Tuning a minibinder against a family 24 glycoside hydrolase

The target, a glycoside hydrolase family 24 protein from Alphaproteobacteria: MIEEFQDILFPQNLGFSVSRIIERFTKVQNFLSGHEQRNTAKYHSKRKYMLGVAAKSFAELAKVTDFYEARRGPLIGFKWHDILDFKSCAIEDDISASDQKIGIYDGVVSEFQLTKTYGDAVDDEQNYIRKITKPRATSLRIAVDEVELSASHFWVDGLTGIVSILPSAGLVVDAQISAGYEFDVAVRFAGNELQVDYSSFKAGEIAQIPLIEILD

The starting design, a 68-residue minibinder: MSEKERREIEAEAKAYFAEIEKMERHLPKRQKENAKYPSEYILAEIEYLQRLIAESTELYQGLLRMLQ

Predicted starting complex, target first:
């Protein structure tokens, strides 16, 4: 069986230029009356990243090439650090265990999917709820009814984003579970080729490295 | 010990056993991944998980002793 995802970050220390794209699938229709209608068939956005690696040594370019080959291009997913959206809170803020509501204990199920909510108002049913599958497990903080749990009471699967709360937490029915965390984006290479341009001066570049988010 | 107290202890022991089994299935997958793609984050997760398994196992065995 071929692995569909590997828990490894794209090489971060290569000095990338990055174009970050958030894609939505909303249709905008204009009628002869002048009336406008907007509809979407897809709830989730998809992120794309266009990376540029300029003026690098052959060793640095080989590192990217090796990473590409090890994933066999678009075949195997990996992790990408999105510097504009990697926290359960605003980029400028410190993570809090109360950042994101992730569920209510029903007396039976003590597993909770990490999510990030985007919206103007708390608990608005129209808020966009994003599933977070690649949390940084060591960054995870959990609160029960706004009281933070010691890390001895929970663990997370860093490839699914599912938090398990142990019996020692003593959850009471209707307890609100919240989480604070850092996370990475699950991505793949978008295409079946990687173009490397180089010269006899032992330097080169990769003009575009397109990455596309993997949605479950 | 009352019958209600016994049932509560049995339920808690069952819950710990289930969580220990999940952690014990997860741990070798993380160890294999760390061996393949070494990472300080995965290594810290492995050590943390090993500690949780040890503590949970001790608690589980304590609950079993109460039922004897």
């Amino acid at each position: 069986m071929i692995e569909e995802f590997q828990d490894i970050l794209f090489p971060q220390n290569l000095g990338f230029s990055v174009s970050r794209i958030i894609e939505r699938f909303t249709k905008v229709q204009n009628f002869l009356s002048g009336h406008e209608q907007r509809n979407t068939a897809k709830y989730h956005s998809k992120r794309k990243y266009m990376l540029g690696v300029a003026a690098k040594s052959f060793a640095e370019l080989a590192k990217v090439t090796d990473f590409y080959e090890a994933r066999r291009g678009p075949l195997i997913g990996f992790k990408w650090h999105d510097i504009l959206d990697f926290k359960s809170c605003a980029i400028e803020d410190d993570i809090s265990a109360s950042d994101q509501k992730i569920g209510i204990y029903d007396g039976v199920v003590s597993e909770f999917q990490l999510t990030k909510t985007y919206g103007d108002a708390v608990d608005d049913e129209q808020n966009y709820i994003r599933k977070i599958t690649k949390p940084r497990a060591t960054s995870l903080r959990i609160a029960v009814d706004e009281v933070e749990l010691s890390a001895s009471h929970f663990w997370v699967d860093g490839l699914t984003g599912i938090v398990s709360i142990l019996p020692s937490a003593g959850l009471v029915v209707d307890a609100q579970i919240s989480a604070g965390y850092e996370f990475d984006v699950a991505v793949r290479f978008a295409g079946n080729e990687l173009q490397v341009d180089y010269s006899s001066f032992k330097a080169g570049e990769i003009a575009q490295i397109p990455l596309i988010e993997i949605l479950d | 010990m009352s019958e209600k107290e016994r049932r509560e202890i049995e339920a808690e022991a069952k819950a710990y056993f289930a969580e220990i089994e999940k952690m014990e299935r997860h741990l070798p997958k993380r160890q294999k991944e760390n061996a393949k793609y070494p990472s300080e984050y995965i290594l810290a997760e492995i050590e943390y998980l090993q500690r949780l398994i040890a503590e949970s196992t001790e608690l589980y065995q304590g609950l079993l002793r109460m039922l004897q």

The binder lays two helices and their connecting loop across a site of mixed chemistry. Target W155, L166 and P167 offer a largely nonpolar surface, met by binder A15, Y16, E19, M23 and H26 in the first helix and Y48, L49 and L52 in the second. Target E3, D7 and E111 are acidic and pair with binder K36, R30 and K22, respectively, while target R136 brings a positive charge.

All structures and binding outcomes described here come from computation, not measurement. Each variant is built from, and compared with, the best design so far, called the reference.

Y41E, in the second helix, gives a better predicted binder. The tyrosine lies against target R136 and hydrogen-bonds to it; glutamate stays in contact and forms a salt bridge. Matching the arginine's charge is a plausible reason for the gain, although binder K22 also picks up a hydrogen bond to target S164. Y41E is carried forward.

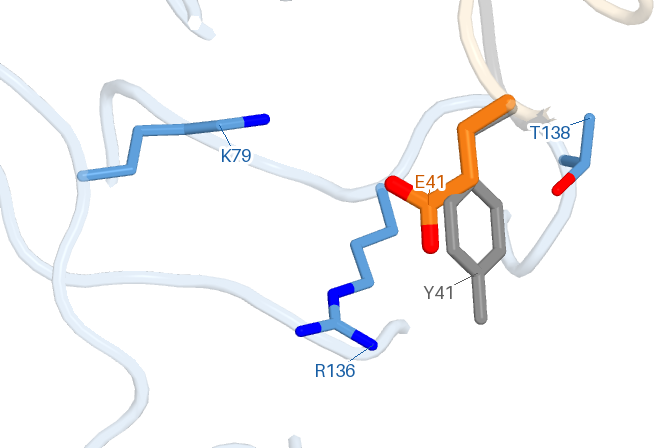
Y41E beside target K79, R136 and T138, with the old side chain in gray, the new one in orange and target residues in blue. Here and below, any dashes link polar atoms that lie close in one sampled model; the text goes by what most predictions agree on, which may be fewer bonds.

L52Q, farther along that helix, ranks far worse. In the reference, leucine rests against target S152, W155 and L166, whereas the glutamine variant cannot be placed on the target with confidence. A polar amide is probably a poor substitute for hydrocarbon on this surface. L52 stays.

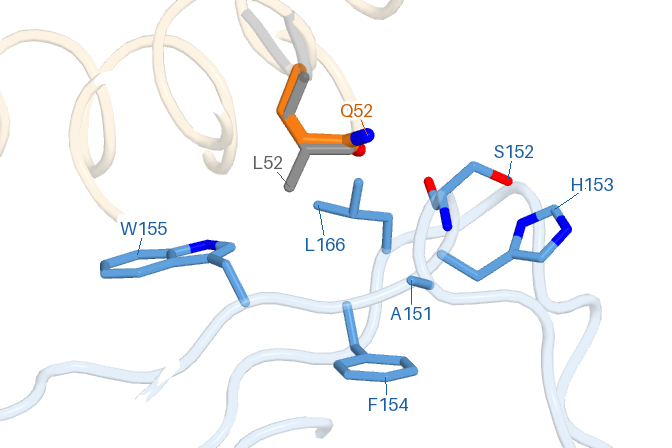
L52Q overlaid on the reference pose, with target S152, W155, L166 and their neighbors.

A15L, in the first helix, leaves the ranking about the same. Alanine and leucine both touch target P167, and the larger side chain finds no additional partner. The reference keeps alanine.

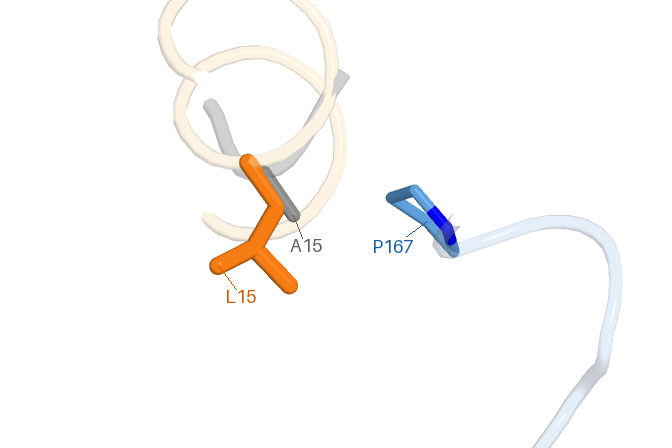
A15L next to target P167.

A44T, in the second helix, is predicted to destabilize the complex greatly. Alanine only grazes target T138; with threonine, the binder sits differently and this position has no consistent contact. A beta-branched side chain may fit the space or the helix poorly, though the contacts alone do not explain so large a loss. The mutation is dropped.

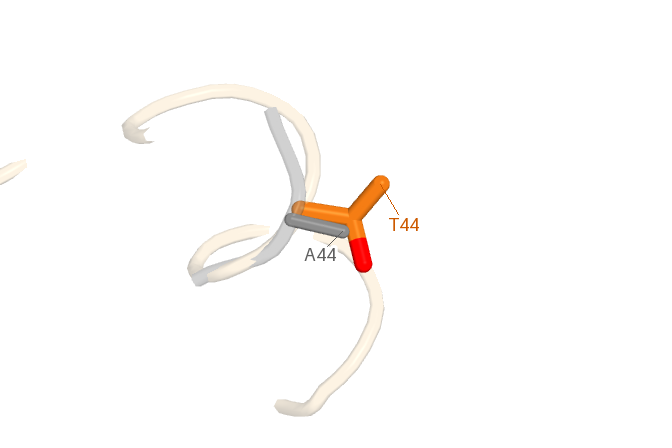
A44T, with the reference binder overlaid on the variant's pose.

Y48A, one turn along, makes a far poorer predicted binder. Tyrosine hydrogen-bonds to the backbone of target A151 and F154 and leans on A151 and W155. Alanine has neither the reach nor the polar group for this, which may be why no reliable binding arrangement emerges. The reference is unchanged.

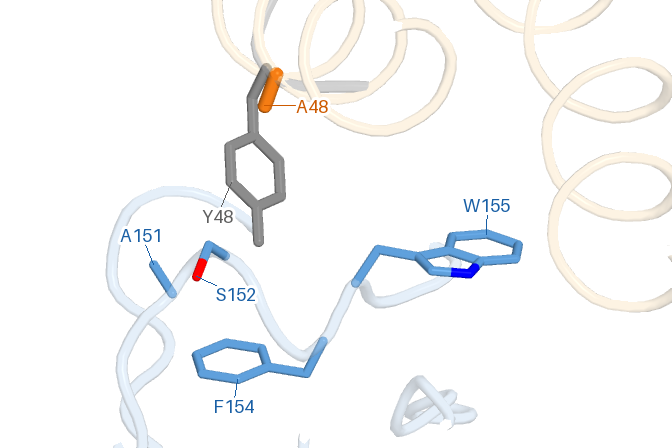
Y48A overlaid on the reference pose, with target A151, S152, F154 and W155.

With L52A, the design ranks far worse. Leucine's contacts with target S152, W155 and L166 disappear, and the binder adopts another pose. Alanine is nonpolar and suits a helix, so the result suggests that this position also needs enough bulk to reach the target. Leucine is retained.

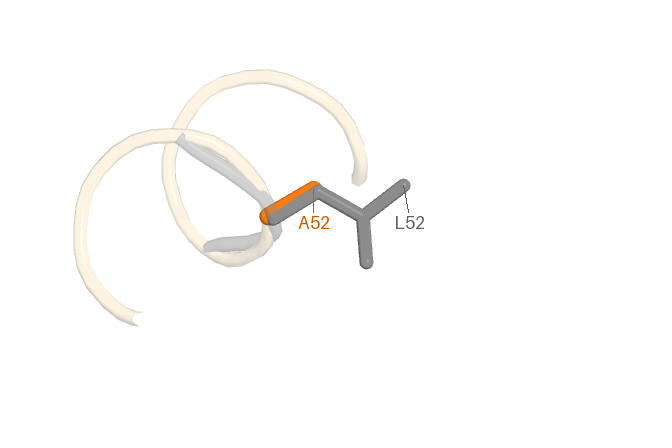
L52A, with the reference binder overlaid on the variant's pose.

Y37R, in the connecting loop, is predicted to stabilize the complex. Arginine gives up tyrosine's hydrogen bond to target Q6, but still lies along Q6 and I8 and adds a salt bridge to target E3. Its long side chain seems to preserve the packing while bringing positive charge to an acidic region. Elsewhere, binder M23 gains contact with target L166. This variant becomes the reference.

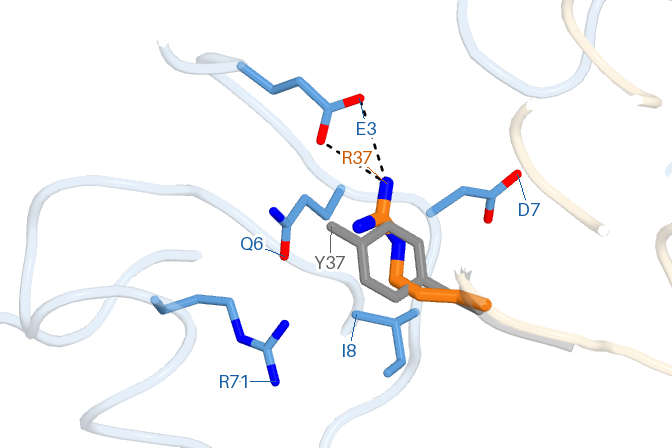
Y37R among target E3, Q6, D7, I8 and R71.

E12L and Y48N, one in each helix, together give a better predicted binder. Binder E12 has no lasting target contact, and its leucine replacement just brushes target P167. Asparagine at 48 loses the tyrosine's backbone hydrogen bonds and packing, keeping only a light touch on target F154. These contacts do not explain the gain, and neither mutation can take the credit alone. Still, despite the Y48A result, tyrosine is evidently dispensable in this background. Both mutations are carried forward.

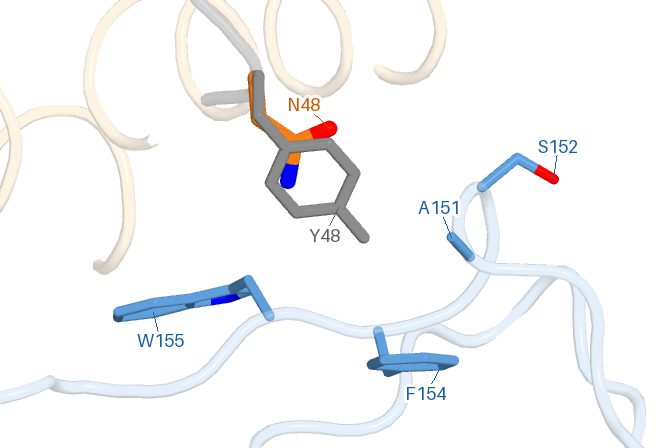
Y48N with target A151, S152, F154 and W155.

E41H, in the second helix, ranks about level with the reference. By this stage the glutamate only skims target R136 and T138, and histidine does likewise. The earlier salt bridge is no longer evident, which may be why removing the negative charge matters little. E41 stays.

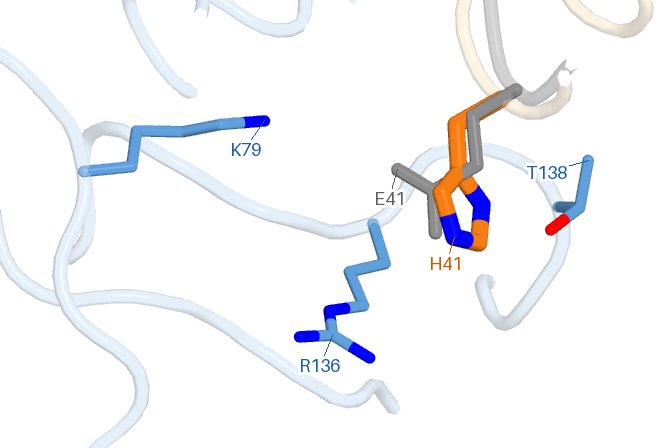
E41H near target K79, R136 and T138.

A15V yields neither a better nor a poorer predicted binder. Valine meets target P167 just as alanine does. Taken with A15L, this suggests that extra nonpolar bulk is tolerated here but adds little, and alanine remains.

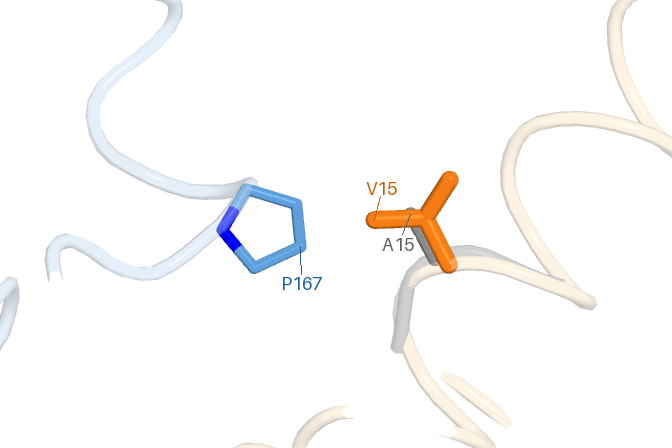
A15V next to target P167.

L52S is predicted to destabilize the complex. Serine makes only glancing contact with target S152 and L166 and loses leucine's contact with W155. Glutamine, alanine and serine all point to the same inference: this spot favors a side chain that is both sizeable and hydrophobic. The reference keeps L52.

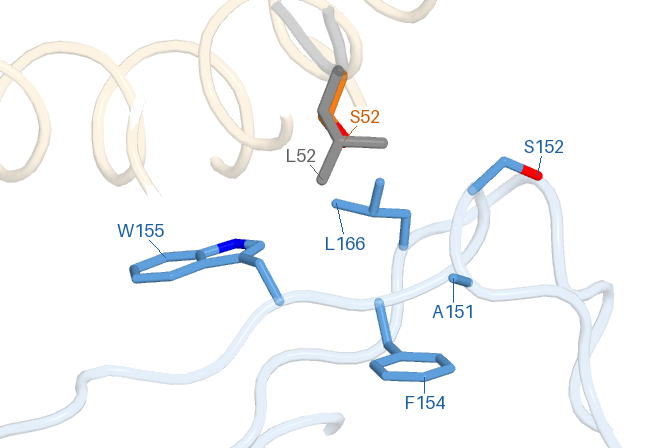
L52S with target A151, S152, F154, W155 and L166.

Y16T, in the first helix, has little effect on the ranking. Tyrosine covers target P167 and S168 and hydrogen-bonds to the S168 backbone, while threonine scarcely reaches P167. Binder L12 now settles against P167, possibly making up for the loss. The mutation is not adopted.

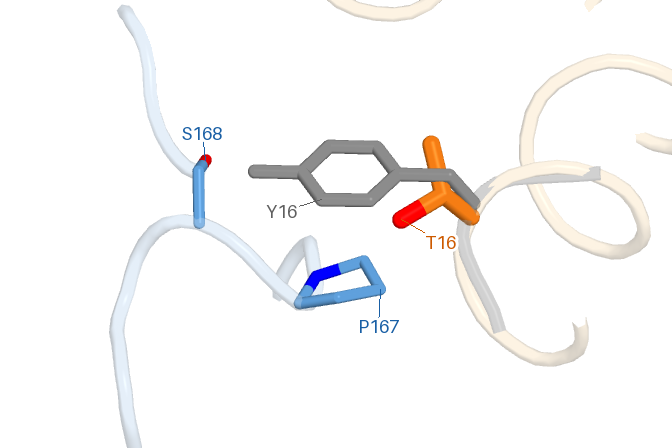
Y16T beside target P167 and S168.

K22A and R30H, both in the first helix, produce a far poorer predicted binder. In the reference, binder K22 forms a salt bridge with target E111, and binder R30 forms one with target D7. Alanine is uncharged and histidine mostly so at neutral pH, and the variant has no dependable placement on the target. Lost charge pairing is a likely cause, but the effects of the two mutations cannot be separated. Neither is kept.

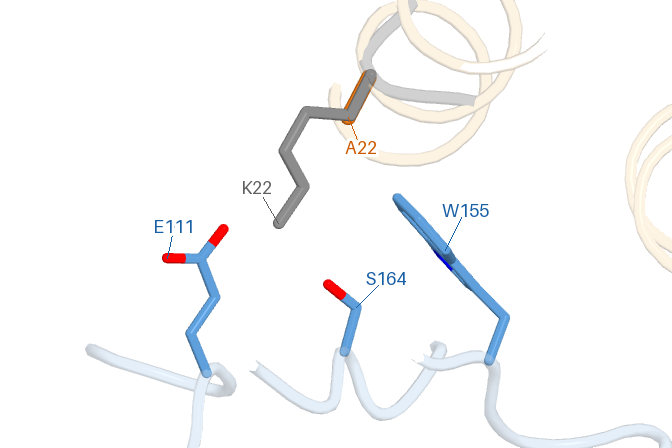
K22A overlaid on the reference pose, with target E111, W155 and S164.

I42Y, in the second helix, ranks worse. Isoleucine sits against target D7; tyrosine keeps that contact and adds hydrogen bonds to the D7 side chain and backbone, while binder K22 gains contact with target W155. However, binder E33 loses both its packing against D7 and its hydrogen bond to that backbone. The larger ring may displace interactions worth more than those it adds. I42 stays.

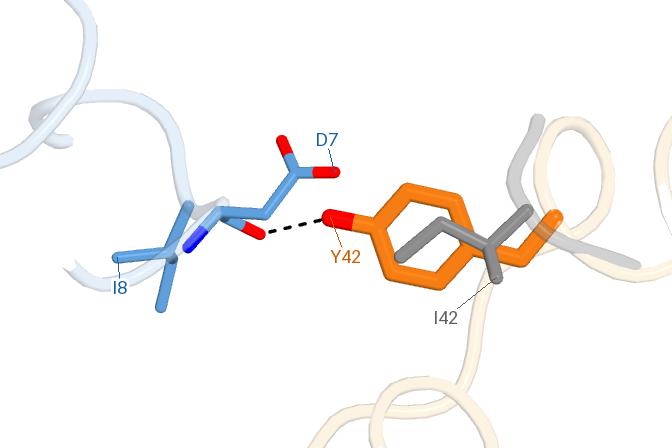
I42Y beside target D7 and I8.

E19A in the first helix and S56D in the second leave the predicted stability about unchanged. Glutamate at 19 contacts target L166 and P167, whereas alanine keeps only P167. Position 56 is at the fringe of target L166 as either serine or aspartate, and binder K22 gains contact with target W155. The mutations may each matter little or may offset one another, and they are not carried forward.

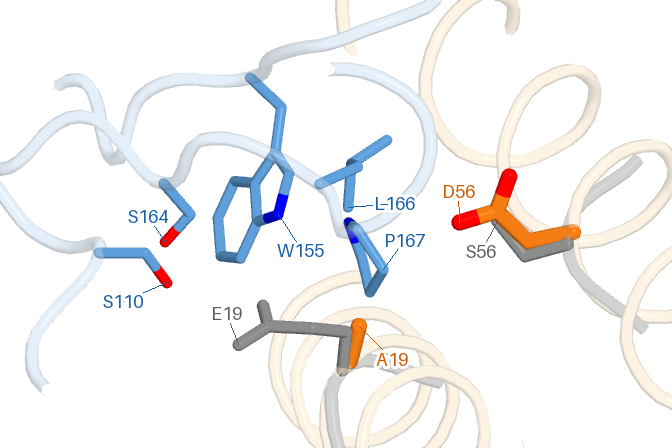
E19A and S56D with target S110, W155, S164, L166 and P167.

The best design overall carries E12L, Y37R, Y41E and Y48N, and is a far better predicted binder than the start, with a confidently modelled interface. Its sequence is: MSEKERREIEALAKAYFAEIEKMERHLPKRQKENAKRPSEEILAEIENLQRLIAESTELYQGLLRMLQ

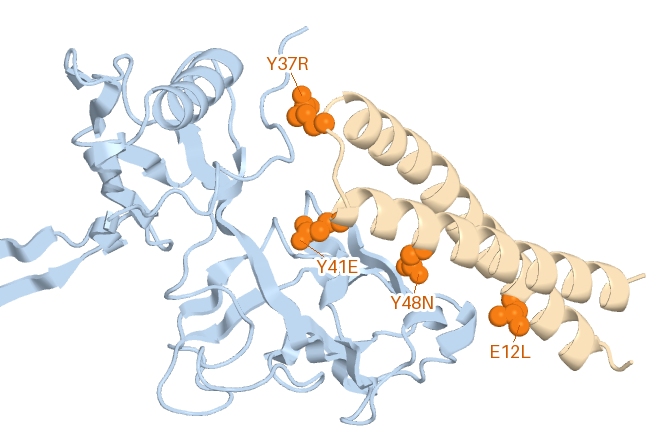
The final complex, with the target in pale blue, the binder in pale orange and the side chains that differ from the start as orange spheres.

Against this target, the predictions favor a binder that covers the nonpolar surface and meets the acidic residues with positive charge. The clearest preference is for a sizeable hydrophobic side chain at binder position 52, where leucine contacts target S152, W155 and L166, with binder M23, H26 and L49 also covering W155. Long basic side chains suit the acidic regions: arginine at 37 joins binder K36 at target E3, and binder K22 and R30, tested only as a pair, are best kept opposite target E111 and D7.

Other binder positions allow more freedom. Glutamate ranks above tyrosine at 41, though histidine does about as well in a later background. Leucine at 12 and asparagine at 48 are favored in combination. Positions 15 and 16 tolerate the substitutions tried, as do 19 and 56 when changed together. The predictions argue against small or polar residues at 52, threonine at 44, tyrosine at 42, alanine at 48 as a lone change, and removing the positive charges at 22 and 30 together.